Side-chain changes at an antibody interface with an LXG domain protein

The target was an LXG domain-containing protein from Bacillaceae, possibly a single domain of the full protein. Its binding site was a largely helical surface, mixing charged and hydrophobic side chains, with an adjoining loop.

Target sequence: MIKLEENQHILIKEYQDLLITVEEALEYIVASFDNLEKTEGDRLLLDVFQALSHIASTSEQLSRLFEKESPALEGAFASFQEVAEKAAMLEGNFGDLEKKQAIIREQLYPAYTGWSQRVQQELASYTQS

Starting antibody Fv: VH: QVQLQESGPGLVKPSETLSLTCTVSGFSISDAFWHWVRQAPGKGLEWLGVIVDTGAAEYNTPFTSRLTISVDTSKNQFSLKLSSVTAADTAVYYCARFATLEETHWGQGTLVTVSS VL: EIVLTQSPDFQSVTPKEKVTITCRASQSVVGSLHWYQQKPDQSPKLLIKHASTLASGIPSRFSGSGSGTDFTLTINSLEAEDAATYYCQQYFLSTATFGQGTKLEIK

In silico complex, binder last:
Amino acid sequence: MIKLEENQHILIKEYQDLLITVEEALEYIVASFDNLEKTEGDRLLLDVFQALSHIASTSEQLSRLFEKESPALEGAFASFQEVAEKAAMLEGNFGDLEKKQAIIREQLYPAYTGWSQRVQQELASYTQS
Amino acid sequence: QVQLQESGPGLVKPSETLSLTCTVSGFSISDAFWHWVRQAPGKGLEWLGVIVDTGAAEYNTPFTSRLTISVDTSKNQFSLKLSSVTAADTAVYYCARFATLEETHWGQGTLVTVSS
Amino acid sequence: EIVLTQSPDFQSVTPKEKVTITCRASQSVVGSLHWYQQKPDQSPKLLIKHASTLASGIPSRFSGSGSGTDFTLTINSLEAEDAATYYCQQYFLSTATFGQGTKLEIK
């Protein structure tokens, strides 16, 4: 078990808060498909994409922090690539409202929540033991 | 083949609004994210912002108060307006399509000079 | 905000020699770091995507490596046509950032 410095604890907490914020944003988007105006929904998606970029950056930083201590955590952080690939599916389908909504509901949101749950479970297991 | 072409006035007076249009051919504007980038003479590339077909846009922080990007899907075009320009806004302006999974595309660029 | 810092700003090089250009990010840019070549009076051209994947039609003398915050573009046997300015870019779906550029000249 590595000992974390105070700034590293702050980083992990901010990371966890961001994971929750993005999950709530995606949940709101999915629940509101019929009620959101197209421009408003796309604005929220652009904010989500920017947040996913920050998550990717921080996930790599944390992966390197734990690389010699926890292969499970390193693997969990690295698997964000699968979430990024689902988000990228929107590039070729952004103009098709039904496909965009299906990709978000059926691909991106499930992949994100599954990934986020794995990361949070591995973090708790490692830092609490 | 995807092609992007910038058009607009090459000379703009200080304090006025710089206005450019990018015409997209060979690809539907609805299917991608569309960007503006500029390059001052002898300087590096500076990202300005992105827009999608519904009009949702994000801007580089220094430009949020002066920059508006818009889209006209019926003409397969997107546009840039930069208000209150100064000599510091003299640059070659590019429209571009960046892609995470696909090829990137750039317009040929258009020089806009801000001068009295 | 991610800041990309390239090194060197300028390099004069001899043909057939190996050239190395670095890009350092202020925070990790996993899988979102790309390299462009820009010749005088031309638009930028994609060379390397995702740190190490060669773009279509780019000669194999170009290669990219790195992860996290430190990235390298390598030209293994410089040719006269490689005289250009090179930029690293961070991009994932919405926002983008460019390094300040590295100009290569042929001696």

All structures and effects on binding were computed, and none was measured. Antibody residues carry the prefix VH or VL and are numbered sequentially along each chain; unprefixed residues belong to the target. Each variant was built from, and compared with, the best design so far, called the current lead.

VL F92→S, in CDR-L3, was predicted to weaken binding greatly. The phenylalanine had rested against L52, S53 and A84, a mostly nonpolar patch that a small hydroxyl side chain would probably cover poorly. The variant could not be placed reliably on the target, so its contacts were unknown.

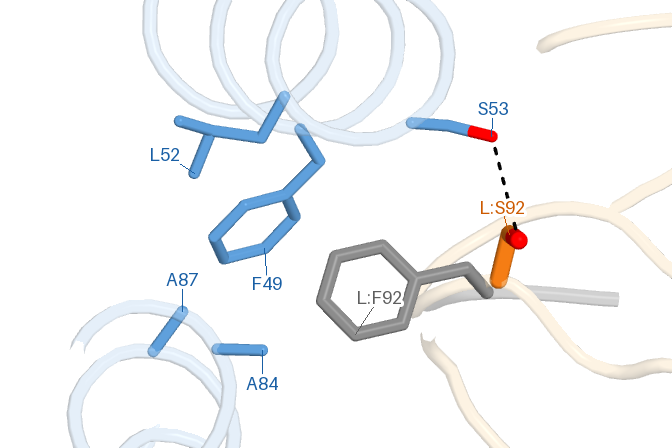
VL F92→S near L52, S53 and A84, with the old side chain gray, the new one orange and target residues blue. These views use one predicted model apiece and draw its polar contacts as dashes; the text follows the consensus of the predictions, so the two can differ.

VH A99→K, VL V30→N and VL F92→I together were expected to reduce affinity. The lysine gained a hydrogen bond to the E91 backbone, and the asparagine's backbone bonded to E60. The isoleucine, however, kept only S53 of the ring's three partners, and the added bonds may not have repaid that lost packing.

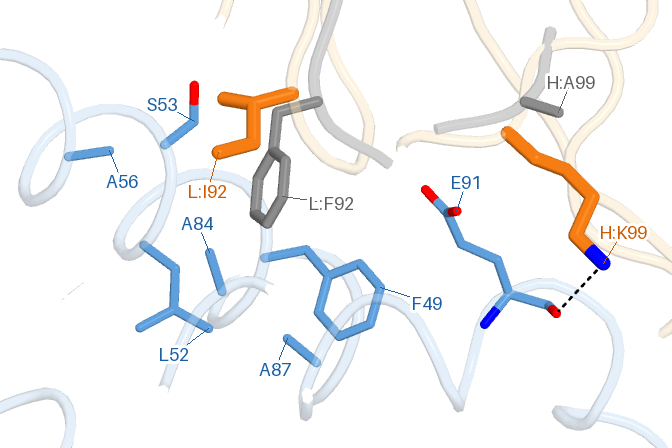
VL F92→I and VH A99→K with L52, S53, A84 and E91.

Combining VH T54→S and VH E58→R in CDR-H2 was predicted to strengthen binding, and this variant became the current lead. Serine preserved the threonine's hydrogen bonds to T39 and D42. The glutamate had lain near the like-charged D47, whereas arginine formed a salt bridge with it and a hydrogen bond to Q50. Relief of repulsion was a plausible cause, although neither mutation was tested alone.

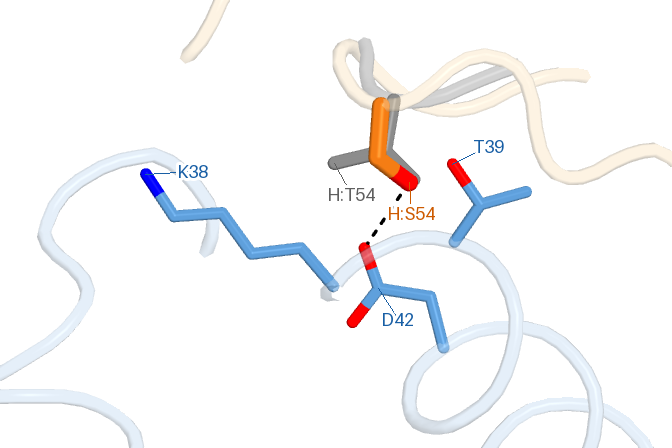
VH T54→S beside K38, T39 and D42.

VH D31→I, in CDR-H1, was expected to reduce affinity sharply. Both side chains only grazed E91 and G92, with isoleucine also brushing G95. The antibody shifted on the target, but the local contacts did not explain so large a loss.

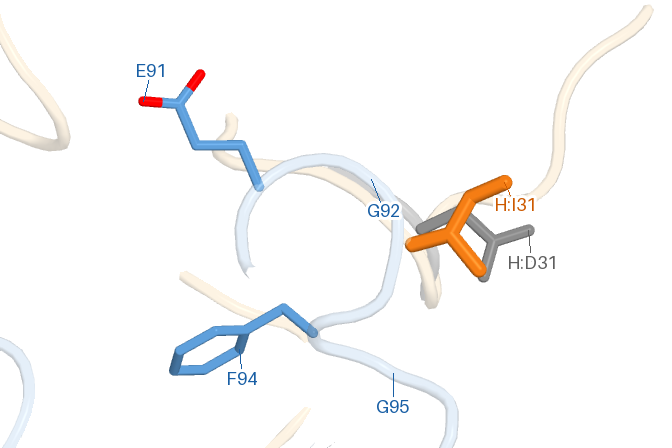
VH D31→I near E91, G92 and G95.

A variant pairing VH D53→P with VL F92→R was predicted to bind much more weakly. Proline removed a negative charge near D42, but may have constrained CDR-H2 unfavorably. Arginine replaced the ring's packing with glancing contacts to S53, A56, Q81 and A84, consistent with a poor match between a charged group and this patch.

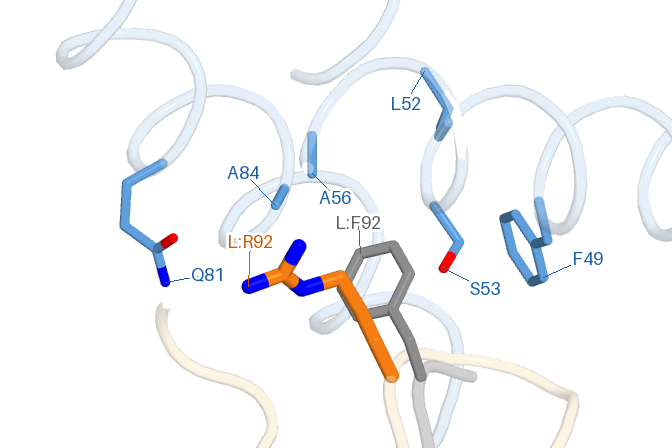
VL F92→R near L52, S53, Q81 and A84.

VH F33→L, in CDR-H1, was expected to enhance affinity and was carried forward. Leucine gave up the contact with F49 while staying against E91 and F94, and elsewhere VL S28 gained a hydrogen bond to R64. The smaller hydrophobic side chain may have let the two surfaces settle together more comfortably.

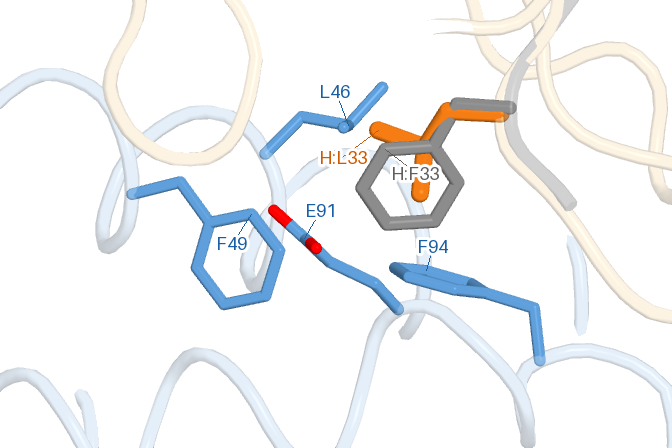
VH F33→L among F49, E91 and F94.

VH A99→V with VL Y91→L was predicted to weaken binding substantially. Both original residues lay at the fringe of E91; valine stayed there, while leucine made no lasting contact. VH T100 and VH L101 both lost their packing against A88, suggesting that the mutations disturbed the positioning of CDR-H3.

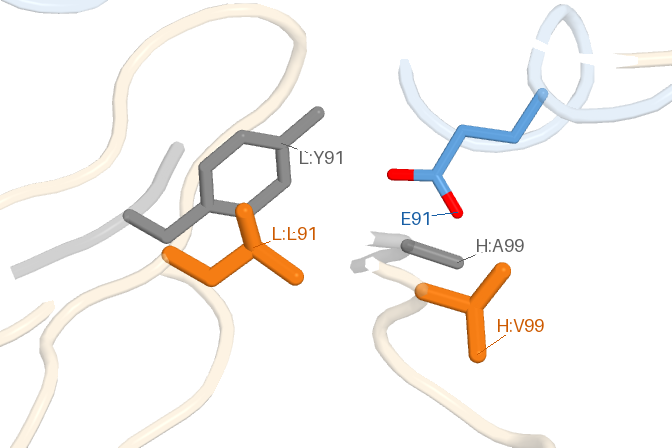
VH A99→V and VL Y91→L beside E91.

Introducing VH D53→N and VH A56→T was expected to reduce affinity markedly. In the current lead, the aspartate formed a salt bridge with K38 despite lying near D42, and neutral asparagine lost that pairing. Threonine added L46 to the alanine's contacts with D42 and R43, but VH S54 lost its backbone hydrogen bond to T39. Either mutation could have been responsible.

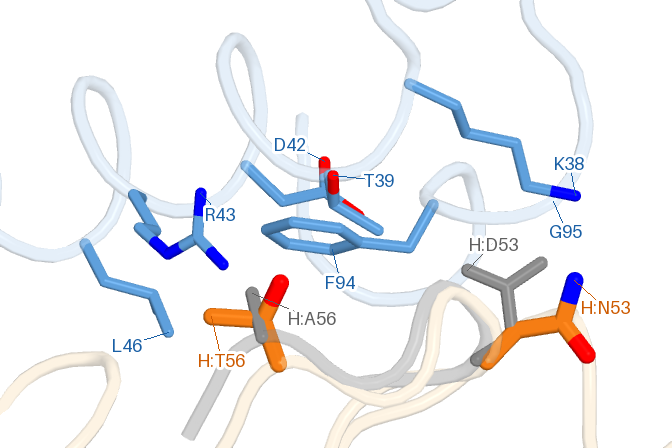
VH A56→T and VH D53→N with K38, D42, R43 and L46.

The combination of VH A32→N, VH D53→L and VL L93→W was predicted to weaken binding severely. Asparagine made only marginal contacts, and the K38 salt bridge disappeared with the aspartate. VL L93 had nestled among F49, L52, A87 and A88; tryptophan exchanged L52 for E91. Lost charge pairing and excess bulk were both possible causes.

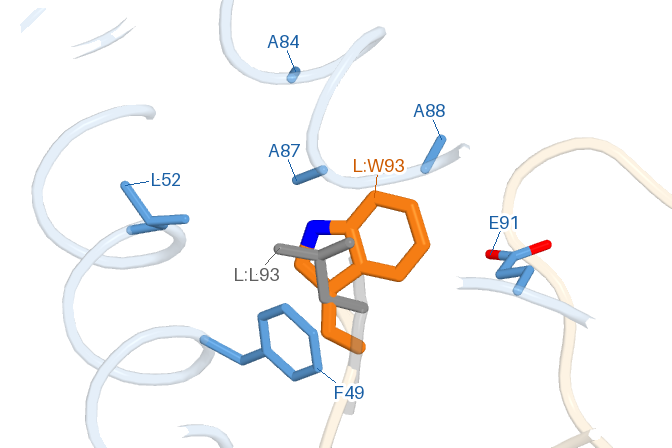
VL L93→W among F49, L52, A87, A88 and E91.

In CDR-H3, VH A99→F with VH E102→K was expected to reduce affinity. Phenylalanine lay against E91, which alanine had scarcely reached, while lysine lost the glutamate's faint contact with G92. The distant bond from VL S28 to R64 also disappeared, but the local contacts offered no clear explanation.

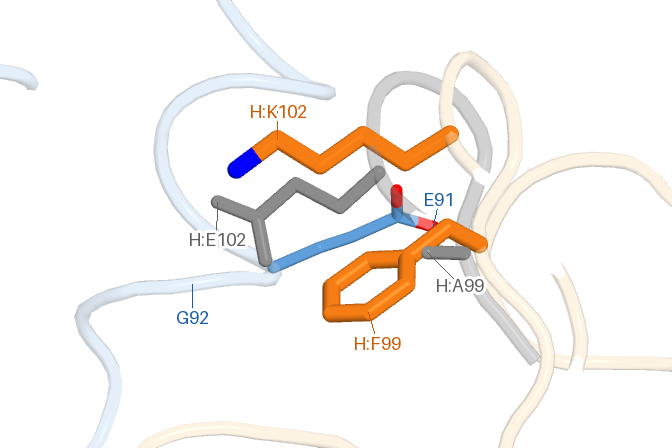
VH A99→F and VH E102→K near E91 and G92.

VH L101→G was predicted to leave binding essentially unchanged and was not retained. Removing the side chain abolished its contact with A88, and some contacts elsewhere lapsed too. The leucine therefore seemed to contribute little on balance, despite its place in the interface.

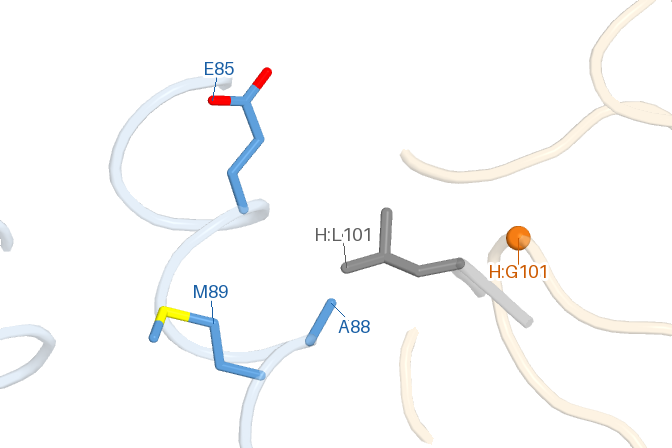
VH L101→G near E85, A88 and M89.

With VH S54→K, affinity was expected to fall steeply. Serine had fitted against K38, T39 and D42, hydrogen bonding to the last two, whereas lysine held no stable contact. A long, positive side chain probably could not occupy this close polar site beside K38, which had accommodated both serine and threonine.

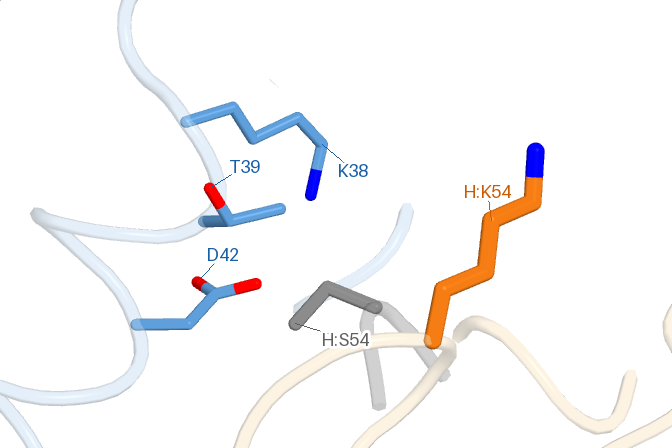
VH S54→K beside K38, T39 and D42.

VH V52→W was predicted to weaken binding greatly. Valine had contacted D42 and F94, and tryptophan additionally reached L45, L46, F49 and K100. Yet VH L33 lost its packing against E91, and VL S28 its bond to R64. The large ring may have wedged into the site at the expense of the surrounding fit.

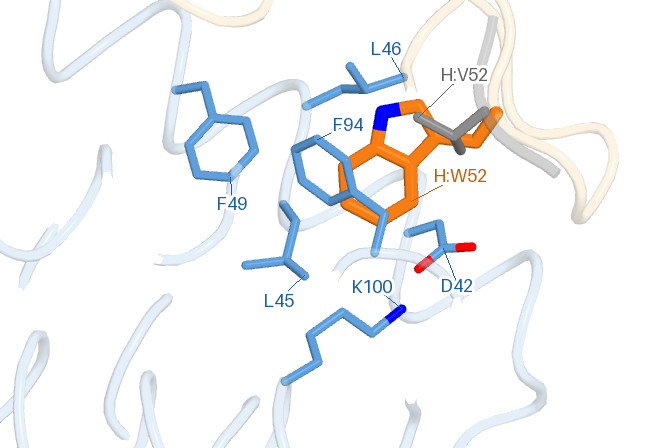
VH V52→W among D42, L45, L46, F49 and F94.

Together, VH D53→R and VH E102→H were expected to reduce affinity considerably. Arginine reached F94 but turned the salt bridge with K38 into an encounter between positive charges, while histidine only skimmed E91. Every variant that replaced this aspartate had fared poorly, suggesting that it mattered, though each also carried other mutations.

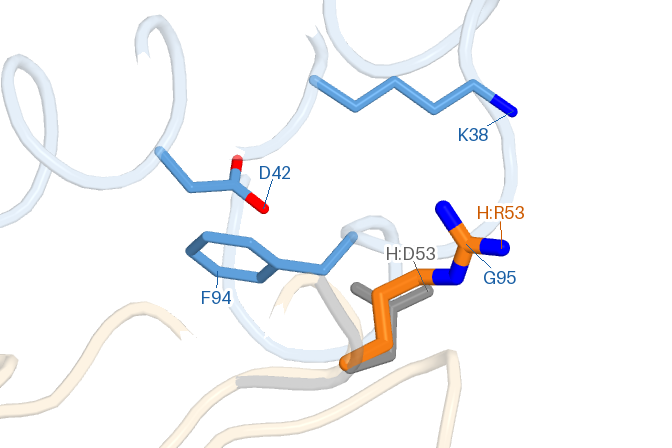
VH D53→R near K38, D42 and F94.

VH L33→Y was predicted to weaken binding sharply. Tyrosine kept E91 and F94 and regained the F49 contact once made by phenylalanine, but CDR-H3 lost its packing against A88, and VL S28 its backbone bond to S57. Both aromatic residues thus ranked below leucine, pointing to a limit on size or shape here.

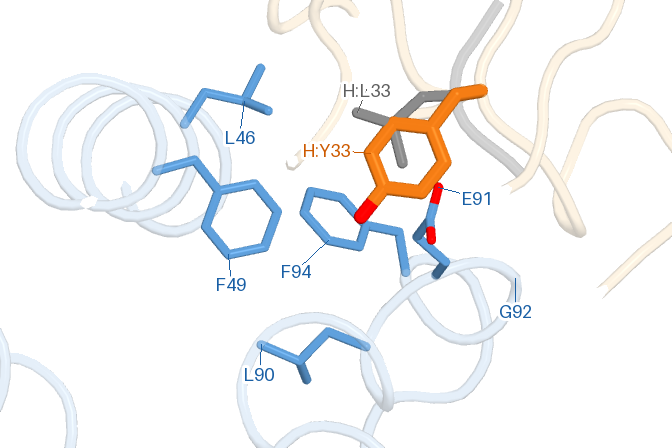
VH L33→Y among F49, E91 and F94.

VH A32→G, VH R58→Q and VL V30→W were jointly expected to enhance affinity, and all three entered the current lead. Glycine, like alanine, hardly touched E91. Glutamine surrendered the D47 salt bridge but kept a hydrogen bond to Q50 and added one to the L46 backbone. In CDR-L1, valine had contacted E60, whereas tryptophan lay across A56, F80, Q81 and A84, and VL F92 also gained F80. This broader nonpolar packing may have helped, although its share could not be separated.

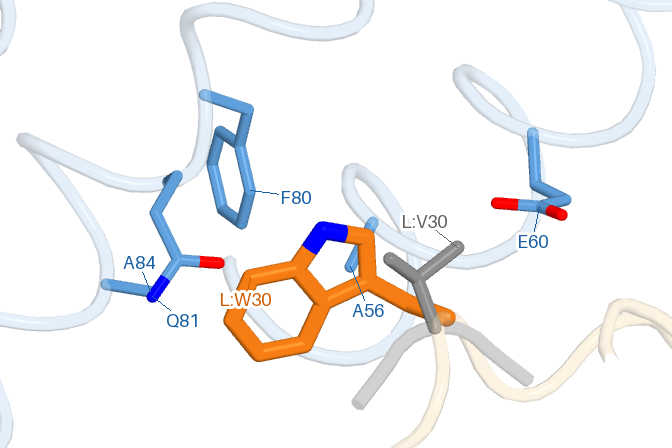
VL V30→W with A56, E60, F80, Q81 and A84.

VH S30→N with VH A57→V was predicted to have little effect on binding, and the current lead stood. The hydrogen bond from VH position 30 to G95 survived, as suited a bond between backbones. Valine, like alanine, remained at the edge of L46.

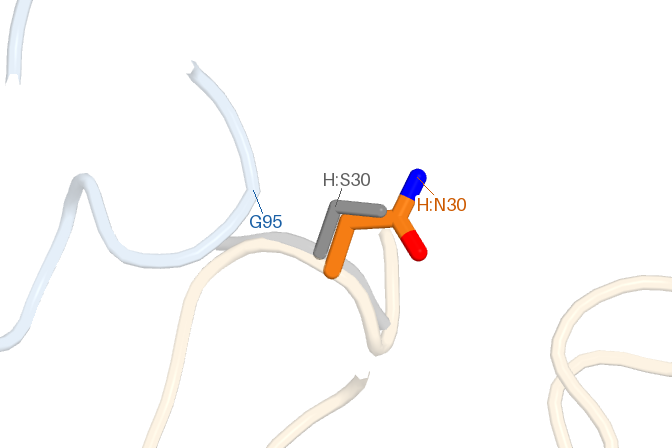
VH S30→N beside G95.

The best design overall carried VH A32→G, VH F33→L, VH T54→S, VH E58→Q and VL V30→W. It was predicted to bind far more strongly than the starting antibody, with a confidently modelled interface.

Final sequence: VH: QVQLQESGPGLVKPSETLSLTCTVSGFSISDGLWHWVRQAPGKGLEWLGVIVDSGAAQYNTPFTSRLTISVDTSKNQFSLKLSSVTAADTAVYYCARFATLEETHWGQGTLVTVSS VL: EIVLTQSPDFQSVTPKEKVTITCRASQSVWGSLHWYQQKPDQSPKLLIKHASTLASGIPSRFSGSGSGTDFTLTINSLEAEDAATYYCQQYFLSTATFGQGTKLEIK

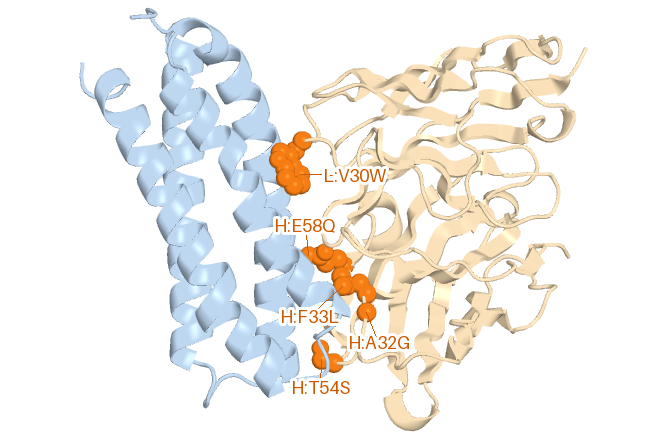
The final complex, with the target pale blue, the antibody pale orange and side chains that differ from the start as orange spheres.

The predictions favored hydrophobic coverage of the helices by the light chain: aromatic rings at VL 30 and VL 92 over A56, F80 and A84, and leucine at VL 93 against F49, L52, A87 and A88. Beside F94 they favored moderate aliphatic side chains, leucine at VH 33 and valine at VH 52. The preferred polar contacts came from aspartate at VH 53 facing K38, a small hydroxyl residue at VH 54 facing T39 and D42, and a nonacidic hydrogen-bonding residue at VH 58 facing Q50. VH T100, which bonded to E91, was never varied.

The same predictions argued against aromatic bulk at VH 33 or VH 52, lysine at VH 54, isoleucine at VH 31 and loss of the ring at VL 92. Less directly, they argued against placing like charges beside K38 or D47.